# Reshaping a nanobody against a DUF1330 protein, swap by swap

The target is a DUF1330 domain-containing protein from Pseudomonadota: MTAFYIGQHEIDDEAAFADYLKQTRPFIEKHGGRYLTKAGTHEMLEGPRPSRVVVVEFPSKRAIKDWYNDPGYRPLIAKRHAAARSVMIAVEGQ

The starting binder is a 114-residue nanobody: QVQLQESGGGLVQAGGSLRLSCAASGSLSSSDIVGWYRQAPGKQREFVAISIDGEIYYAGSVKGRFTISRDNAKNTVYLQMNSLEPEDTAVYYCNVMQSSKDYWGQGTQVTVSA

Structure prediction before any mutation:
């Protein structure tokens, strides 16, 4: 059953966050992630606007968790925390 | 396999402008991550600009002065550098990530004289 990673980020350090995004791409792809949304195109219907919103489709919610727990990705979590305040969500698809 | 070749570096006076080019040996797609990095003598290579997923990010020290762009017809990435300062003196490297593989150019020297 496909699942979706939804990332919402308030970017505090653009250079550090850009580096995080670049280094993270291989791990998302390794676990079968496919980007569904064009970054930077979100429009708010209500509420405060995050700096970035992304939706990535994965083969399962397990695959999202396997990405998040990948030993190669774990050091990048610290980079993300230093660069941004994030809400990261995994949700099952229909 | 992507091969990258930078050009357009040189000597320029402070306040001047340069345009760097990076020619890629293969087709670049919109999903490829393209960027510019630089390395000054005795320092680590540092981020300058990146285009990723339709978004563009700059290092704080160059924001407002430098502009990354791409010409799809020529498979070329550009860095327009305006209002150059002596602190911008470095070897500038083009970077492309395609299919989760990093490719780097050999670099082009930019020297900004006072």
């Amino acid at each position: 059953m496909t699942a979706f990673y939804i990332g919402q980020h308030e970017i505090d350090d653009e250079a550090a966050f850009a580096d995080y995004l670049k280094q993270t791409r291989p791990f998302i792809e390794k676990h079968g992630g496919r980007y569904l949304t064009k970054a930077g195109t979100h429009e708010m219907l209500e509420g405060p606007r995050p700096s970035r919103v992304v939706v990535v489709e994965f083969p399962s919610k397990r695959a999202i968790k396997d990405w998040y727990n990948d030993p190669g990705y774990r050091p990048l979590i610290a980079k993300r925390h230093a660069a941004a305040r994030s809400v990261m969500i995994a949700v099952e698809g229909q | 396999q992507v091969q990258l070749q930078e050009s357009g570096g040189g000597l320029v006076q402070a306040g001047g402008s340069l345009r760097l080019s990076c020619a890629a040996s293969g087709s670049l797609s919109s999903s490829d991550i393209v960027g510019w990095y630089r390395q000054a003598p005795g320092k680590q290579r540092e981020f300058v600009a990146i285009s990723i997923d339709g978004e563009i990010y700059y290092a704080g020290s160059v924001k407002g002065r430098f502009t990354i762009s791409r010409d799809n017809a020529k498979n070329t990435v550009y860095l327009q550098m305006n209002s150059l300062e002596p602190e911008d003196t470095a070897v500038y490297y083009c970077n492309v990530m395609q299919s989760s593989k990093d490719y780097w150019g050999q670099g082009t020297q930019v020297t900004v004289s006072a």

The site on the target has a helical face, running from Glu14 to Glu29, with small Ala18 and hydrophobic Leu21 next to positively charged Lys22 and Arg25. Nearby lie strand residues Ile11 and Arg52 and a loop from Lys38 to Thr41. The nanobody's three binding loops, CDR1, CDR2 and CDR3, all reach this site, with help from its framework.

Every structure and outcome here is a computed prediction, with no lab measurement behind it. Numbering is sequential along each chain rather than by an antibody scheme. Each design makes two swaps in the baseline, the best binder so far.

## E55L and S99G

With E55L in CDR2 and S99G in CDR3, the design ranks lower than the start. Binder Glu55 forms a salt bridge with target Arg52 and rests against target Ala39 and Gly40, whereas uncharged leucine keeps only Ala39. Position 99 hardly meets the target, but neighboring Ser100 loses its hydrogen bond to target Glu29, perhaps because glycine loosens the loop.

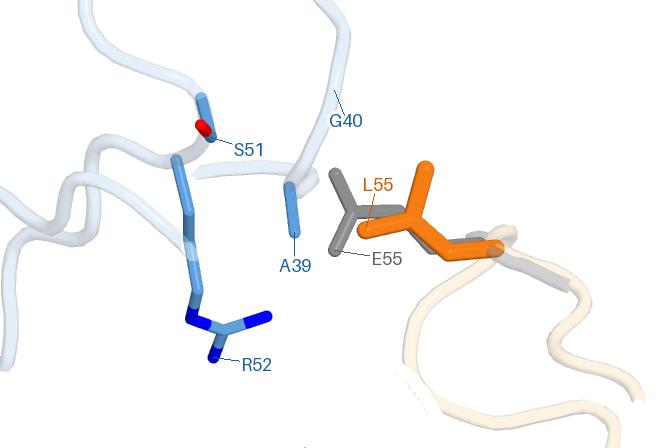
E55L is shown near target Ala39, Gly40 and Arg52, with the old side chain gray, the new one orange and target residues blue. In every panel, a dashed line is a polar contact in that particular model; the discussion ignores those that don't recur across predictions.

## I33L and S100R

I33L in CDR1 and S100R in CDR3 are predicted to destabilize the complex. Binder Ile33 lies against target Lys22 and Arg25, but leucine, which branches farther out, reaches only Lys22. Arginine might seem a natural partner for target Glu29, yet it loses serine's hydrogen bond there and keeps just the contact with target Pro26.

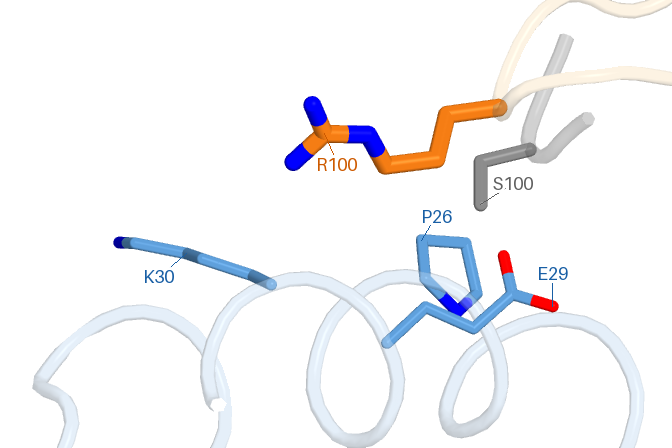
S100R is shown with target Pro26, Glu29 and Lys30.

## I33Q and Y57I

Pairing I33Q with the CDR2 swap Y57I gives a design that ranks far lower, with no reliable pose to inspect. In the baseline, binder Tyr57 spans target Ile11, Glu14, Ala18 and Leu21. Shrinking it while making position 33 polar may weaken two packing patches at once.

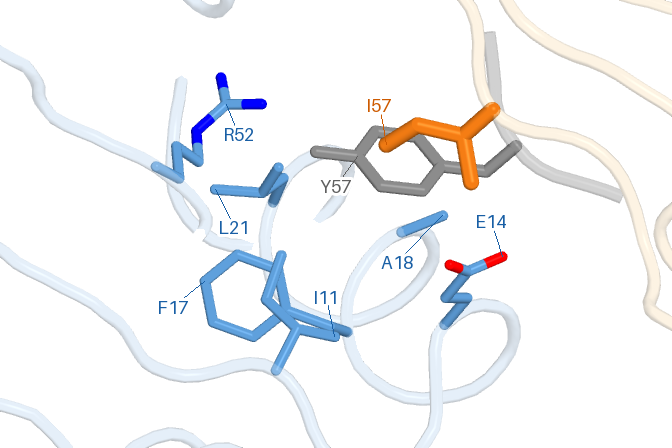
Y57I is shown among target Ile11, Glu14, Phe17, Ala18 and Leu21.

## Y57I and N95F

Y57I, now joined by N95F in CDR3, is predicted to bind far more weakly. Again the docking is uncertain. Binder Asn95 hydrogen-bonds to target Lys22, which a bulky phenylalanine side chain cannot do. Y57I is common to both setbacks, but its partners could be damaging too.

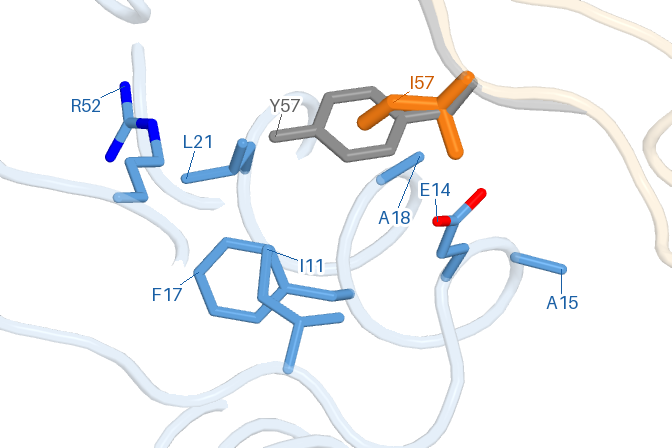
Y57I is overlaid on the earlier design's pose, near target Ile11, Glu14, Ala18 and Leu21.

## I56T and Y57L

The CDR2 swaps I56T and Y57L are predicted to stabilize the complex, and this design becomes the baseline. Position 56 has no lasting target contact in either form. Binder Leu57 covers less than tyrosine, keeping target Glu14 and Ala18.

The gains appear nearby. The backbone of binder Tyr58 hydrogen-bonds to target Glu14, while binder Asp53 touches target Tyr35 and forms a backbone hydrogen bond with target Ala39. Binder Glu55 loses target Gly40, but the pair may let CDR2 settle better overall.

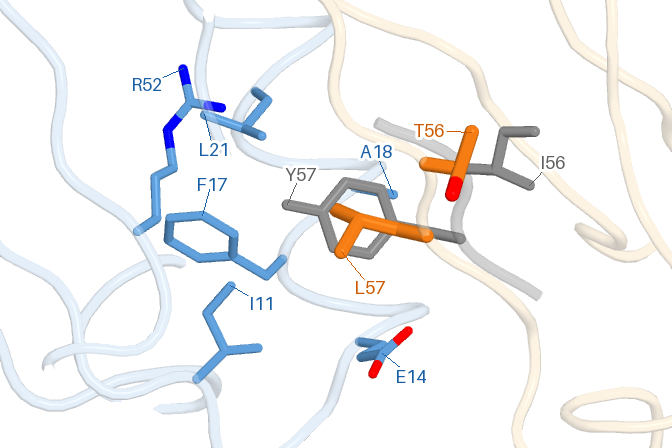
Y57L and I56T are shown with target Ile11, Glu14, Ala18 and Leu21.

## S99R and D102K

With S99R and D102K in CDR3, the design ranks far lower and cannot be placed with confidence. Binder Ser99 only grazes target Glu29, but binder Asp102 forms a salt bridge with target Lys22. Reversing that charge probably turns attraction into repulsion.

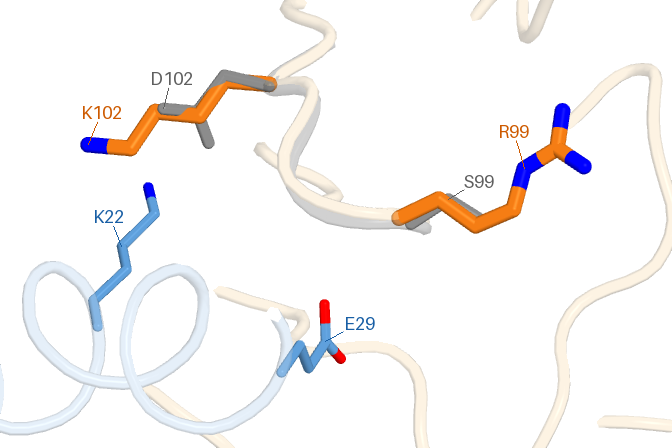
D102K and S99R are overlaid on the earlier design's pose, with target Lys22 and Glu29.

## S31I and I50V

S31I in CDR1 and I50V in CDR2 are predicted to weaken binding. The backbone hydrogen bond from binder position 31 to target Arg25 disappears, and the shorter Val50 scarcely reaches target Ala18. Binder Asp32 gains a salt bridge with Arg25, but also comes close to target Glu29, a like charge that may offset the benefit.

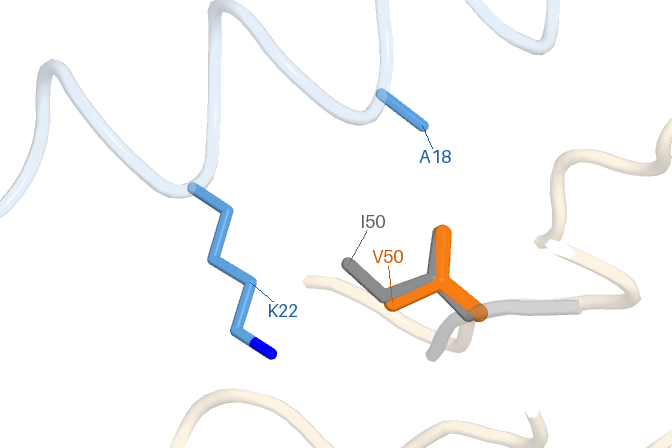
I50V is shown beside target Ala18 and Lys22.

## S31T and S99R

S31T and S99R leave the ranking about level, so the baseline stays. Binder Thr31, small and polar like serine, preserves the backbone bond to target Arg25. Binder Arg99 merely brushes target Glu29. Its apparent harmlessness here points to D102K as the likelier cause of the earlier drop.

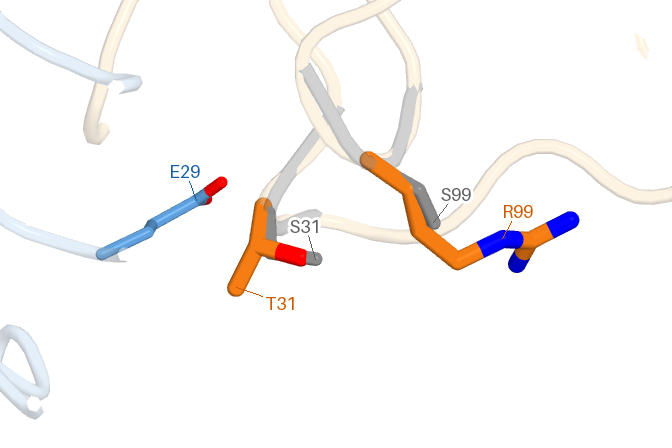
S31T and S99R are shown with target Glu29.

## S31N and E55L

Combining S31N with E55L ranks higher, and both swaps carry forward. Binder Asn31 retains the backbone bond to target Arg25, which binder Met97 now also packs against. Binder Leu55 trades the salt bridge with target Arg52 for packing on that same residue.

So the bridge seems dispensable. E55L ranked lower with another partner on another baseline, however, and these contacts do not reveal which swap supplies the gain.

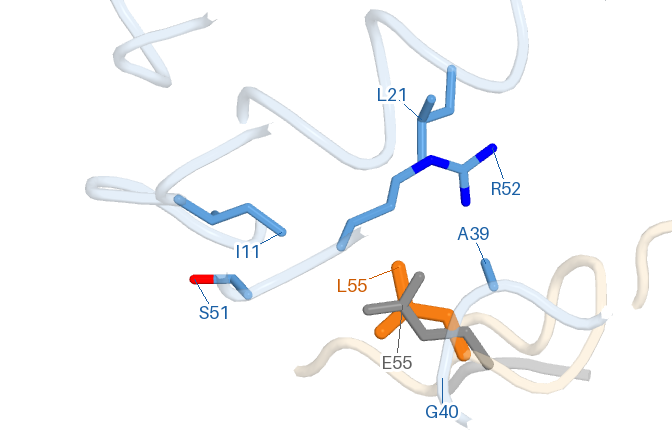
E55L is shown with target Ile11, Leu21, Ala39, Gly40 and Arg52.

## I52L and G54D

With I52L and G54D in CDR2, the nanobody is predicted to bind more tightly, making this the new baseline. Binder position 52 shifts its contact from target Leu21 to Ala39. Where binder Gly54 only skims target Gly40, aspartate packs against Gly40 and Thr41, and its backbone takes over the hydrogen bond to target Ala39 from binder Asp53.

Binder Asn31 also adds a second hydrogen bond to target Arg25, though binder Leu55 leaves target Arg52. A closer fit along the target's loop plausibly explains the gain.

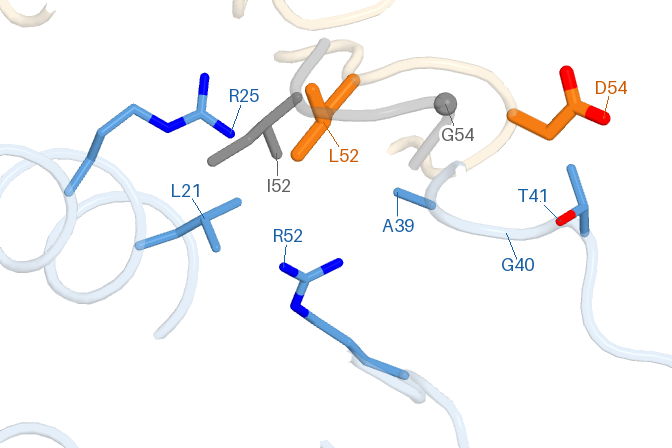
I52L and G54D are shown with target Leu21, Ala39, Gly40 and Thr41.

## L52Y and L57I

L52Y together with L57I ranks lower. Binder Tyr52 keeps target Ala39 and adds a hydrogen bond to target Arg52. Meanwhile, binder Ile57 picks up target Ile11 but gives up Phe17 and Ala18, both touched by leucine in this baseline.

Binder Tyr58 loses its backbone bond to target Glu14, and binder Asn31 its extra bond to target Arg25. Isoleucine's branching near the backbone may suit this spot poorly.

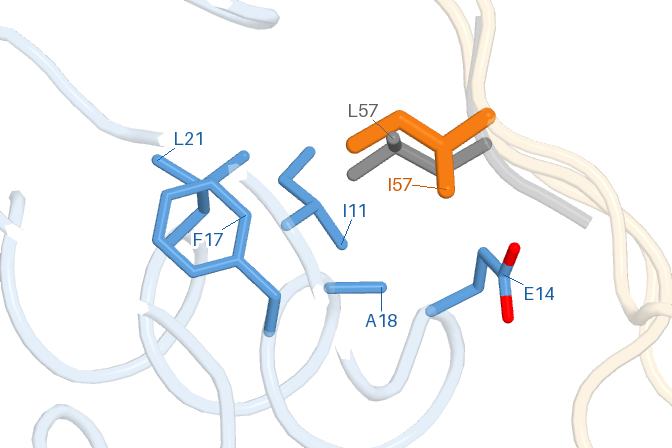
L57I is shown with target Ile11, Glu14, Phe17 and Ala18.

## L52N and L57F

L52N and L57F are predicted to destabilize the complex severely, leaving no dependable pose. Polar asparagine may be a poor match for target Ala39, and a rigid ring may not fit leucine's place against the target helix. Neither idea is tested alone.

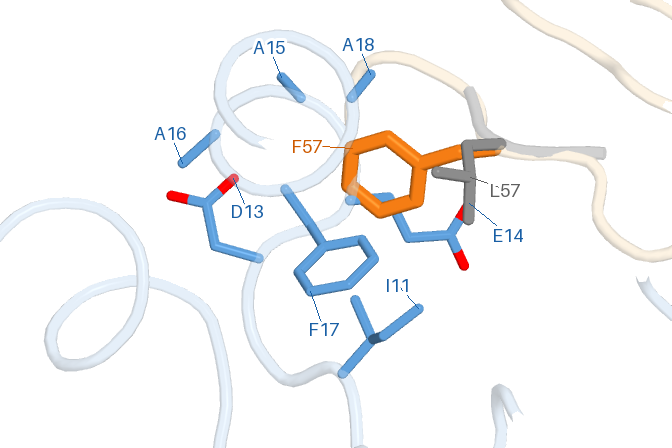
L57F is overlaid on the earlier design's pose, near target Glu14, Phe17 and Ala18.

## N31S and D54G

N31S and D54G restore two starting residues, and the design ranks lower. Both positions keep their backbone hydrogen bonds. What vanishes is binder Asn31's second bond to target Arg25 and binder Asp54's packing on target Gly40 and Thr41, suggesting that at least one of these side chains matters.

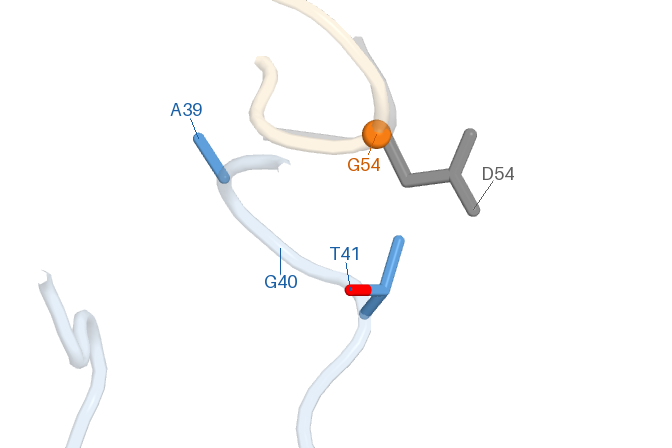
D54G is shown beside target Ala39, Gly40 and Thr41.

## D53G and Y58S

The CDR2 pair D53G and Y58S makes little difference to predicted binding, and is not kept. Binder Gly53 nearly loses touch with target Lys38 and Ala39, but Lys38 gains a salt bridge with binder Asp54 and a contact with binder Ser30, which may compensate. Binder Ser58 keeps the bond to target Glu14, which needs only the backbone.

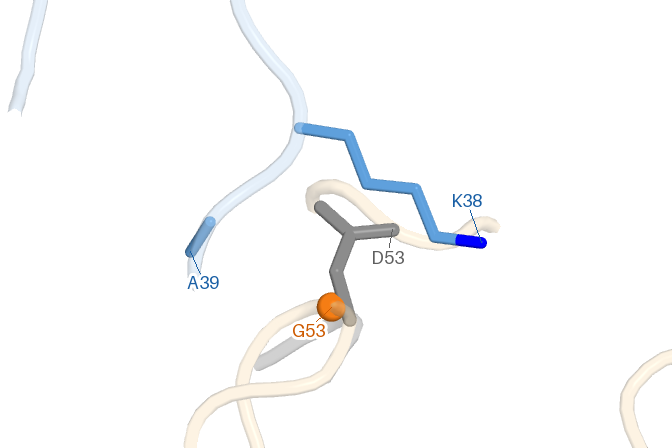
D53G is shown with target Lys38 and Ala39.

## I50F and D102E

With I50F and D102E, the ranking holds steady and the baseline stands. Binder Phe50 extends from target Ala18 to Leu21 without evident benefit. Binder Glu102 maintains the salt bridge with target Lys22, suggesting that charge matters more here than exact length.

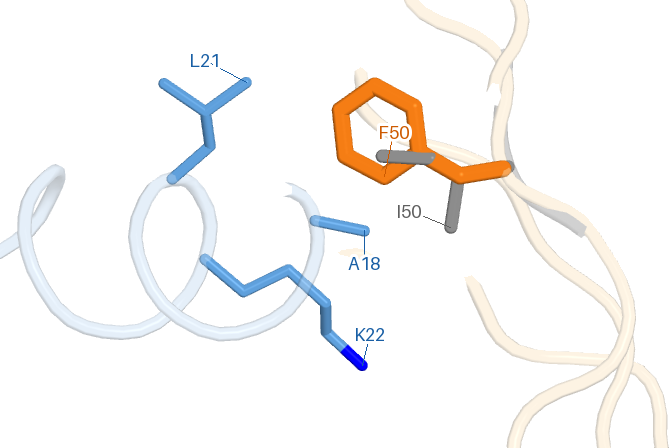
I50F is shown with target Ala18, Leu21 and Lys22.

## L57Y and M97Y

L57Y, paired with M97Y in CDR3, ranks far lower and yields no trustworthy docking. Flexible binder Met97 lies across target Lys22, Arg25 and Pro26, a surface that a stiff ring may struggle to follow. Tyr57 was accommodated at the start, so the cause could be Tyr97, a poor fit of Tyr57 in the altered CDR2, or both.

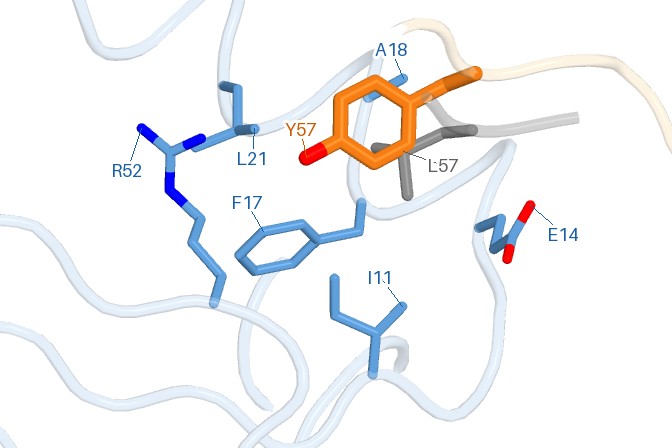
L57Y is shown with target Ile11, Glu14, Phe17, Ala18 and Leu21.

## L52I and D102L

Predicted binding is far weaker with L52I and D102L, and the pose is unresolved. Binder Leu52 rests on target Ala39, but isoleucine served at this position in earlier baselines. Suspicion therefore falls on binder Leu102, which has no charge to pair with target Lys22.

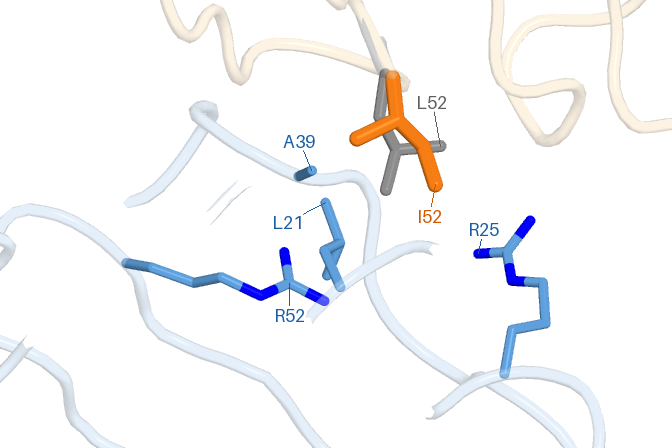
L52I is overlaid on the earlier design's pose, near target Leu21, Arg25, Ala39 and Arg52.

## S30Y and D53N

S30Y in CDR1 and D53N rank about even with the baseline, which remains in place. Binder Tyr30 packs against target Lys38, which serine hardly reaches. Binder Asn53 keeps target Lys38 and Ala39 and adds a hydrogen bond to the Ala39 backbone. The contacts do not explain why these additions bring no gain.

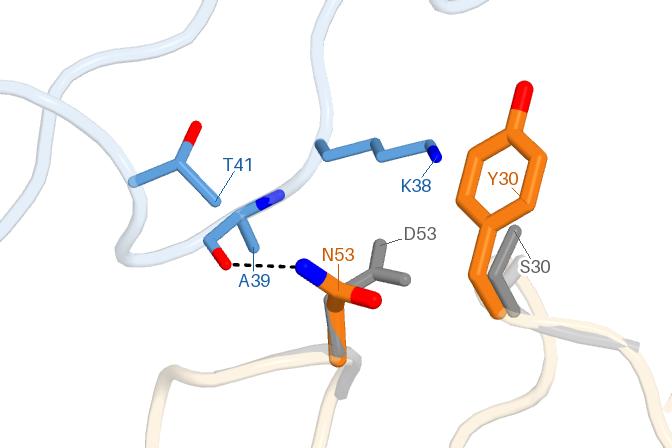
D53N and S30Y are shown with target Lys38, Ala39 and Thr41.

## I50F and D53Q

I50F and D53Q leave predicted binding essentially unchanged, and neither is adopted. Binder Phe50 reaches target Ala18, Leu21 and Lys22, and binder Gln53 hydrogen-bonds to the backbone of target Ala39. Binder Asn31 loses its extra bond to target Arg25, possibly canceling those additions.

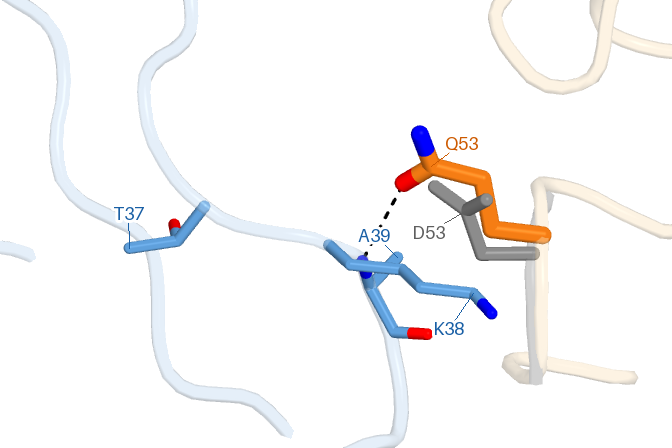
D53Q is shown with target Thr37, Lys38 and Ala39.

## What this target wants

The best design is the one reached with I52L and G54D: QVQLQESGGGLVQAGGSLRLSCAASGSLSSNDIVGWYRQAPGKQREFVAISLDDLTLYAGSVKGRFTISRDNAKNTVYLQMNSLEPEDTAVYYCNVMQSSKDYWGQGTQVTVSA

It carries S31N, I52L, G54D, E55L, I56T and Y57L, ranks far higher than the start, and has a confidently predicted interface.

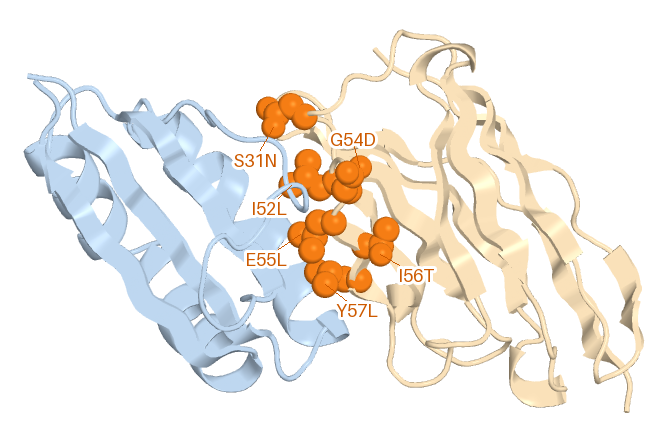
The final complex is shown with the target pale blue, the binder pale orange and side chains that differ from the start as orange spheres.

Because the swaps come in pairs, preferences at single positions are inferences. Around target Lys22, the predictions favor an acidic binder residue at 102, either aspartate or glutamate, supported by hydrogen bonds from binder Asn95 and Tyr37. Binder Ile33 and Met97 supply nonpolar packing on target Lys22 and Arg25. A small polar residue at binder position 31, asparagine in the best design, bonds to Arg25, while binder Ser100 bonds to target Glu29.

Near target Glu14 and Ala18, the predictions favor binder Leu57, with isoleucine or phenylalanine at 50. Binder Phe47 adds packing, and binder Lys63 forms a salt bridge with Glu14. Along the target loop from Ala39 to Thr41, they favor binder leucines at 52 and 55 flanking Asp54. Binder positions 30, 53 and 58 appear more forgiving.

The predictions argue most strongly against removing or reversing the negative charge at binder position 102. They also counsel caution with rings at 95 or 97, isoleucine at 31, and replacements for Ile33 or Leu57.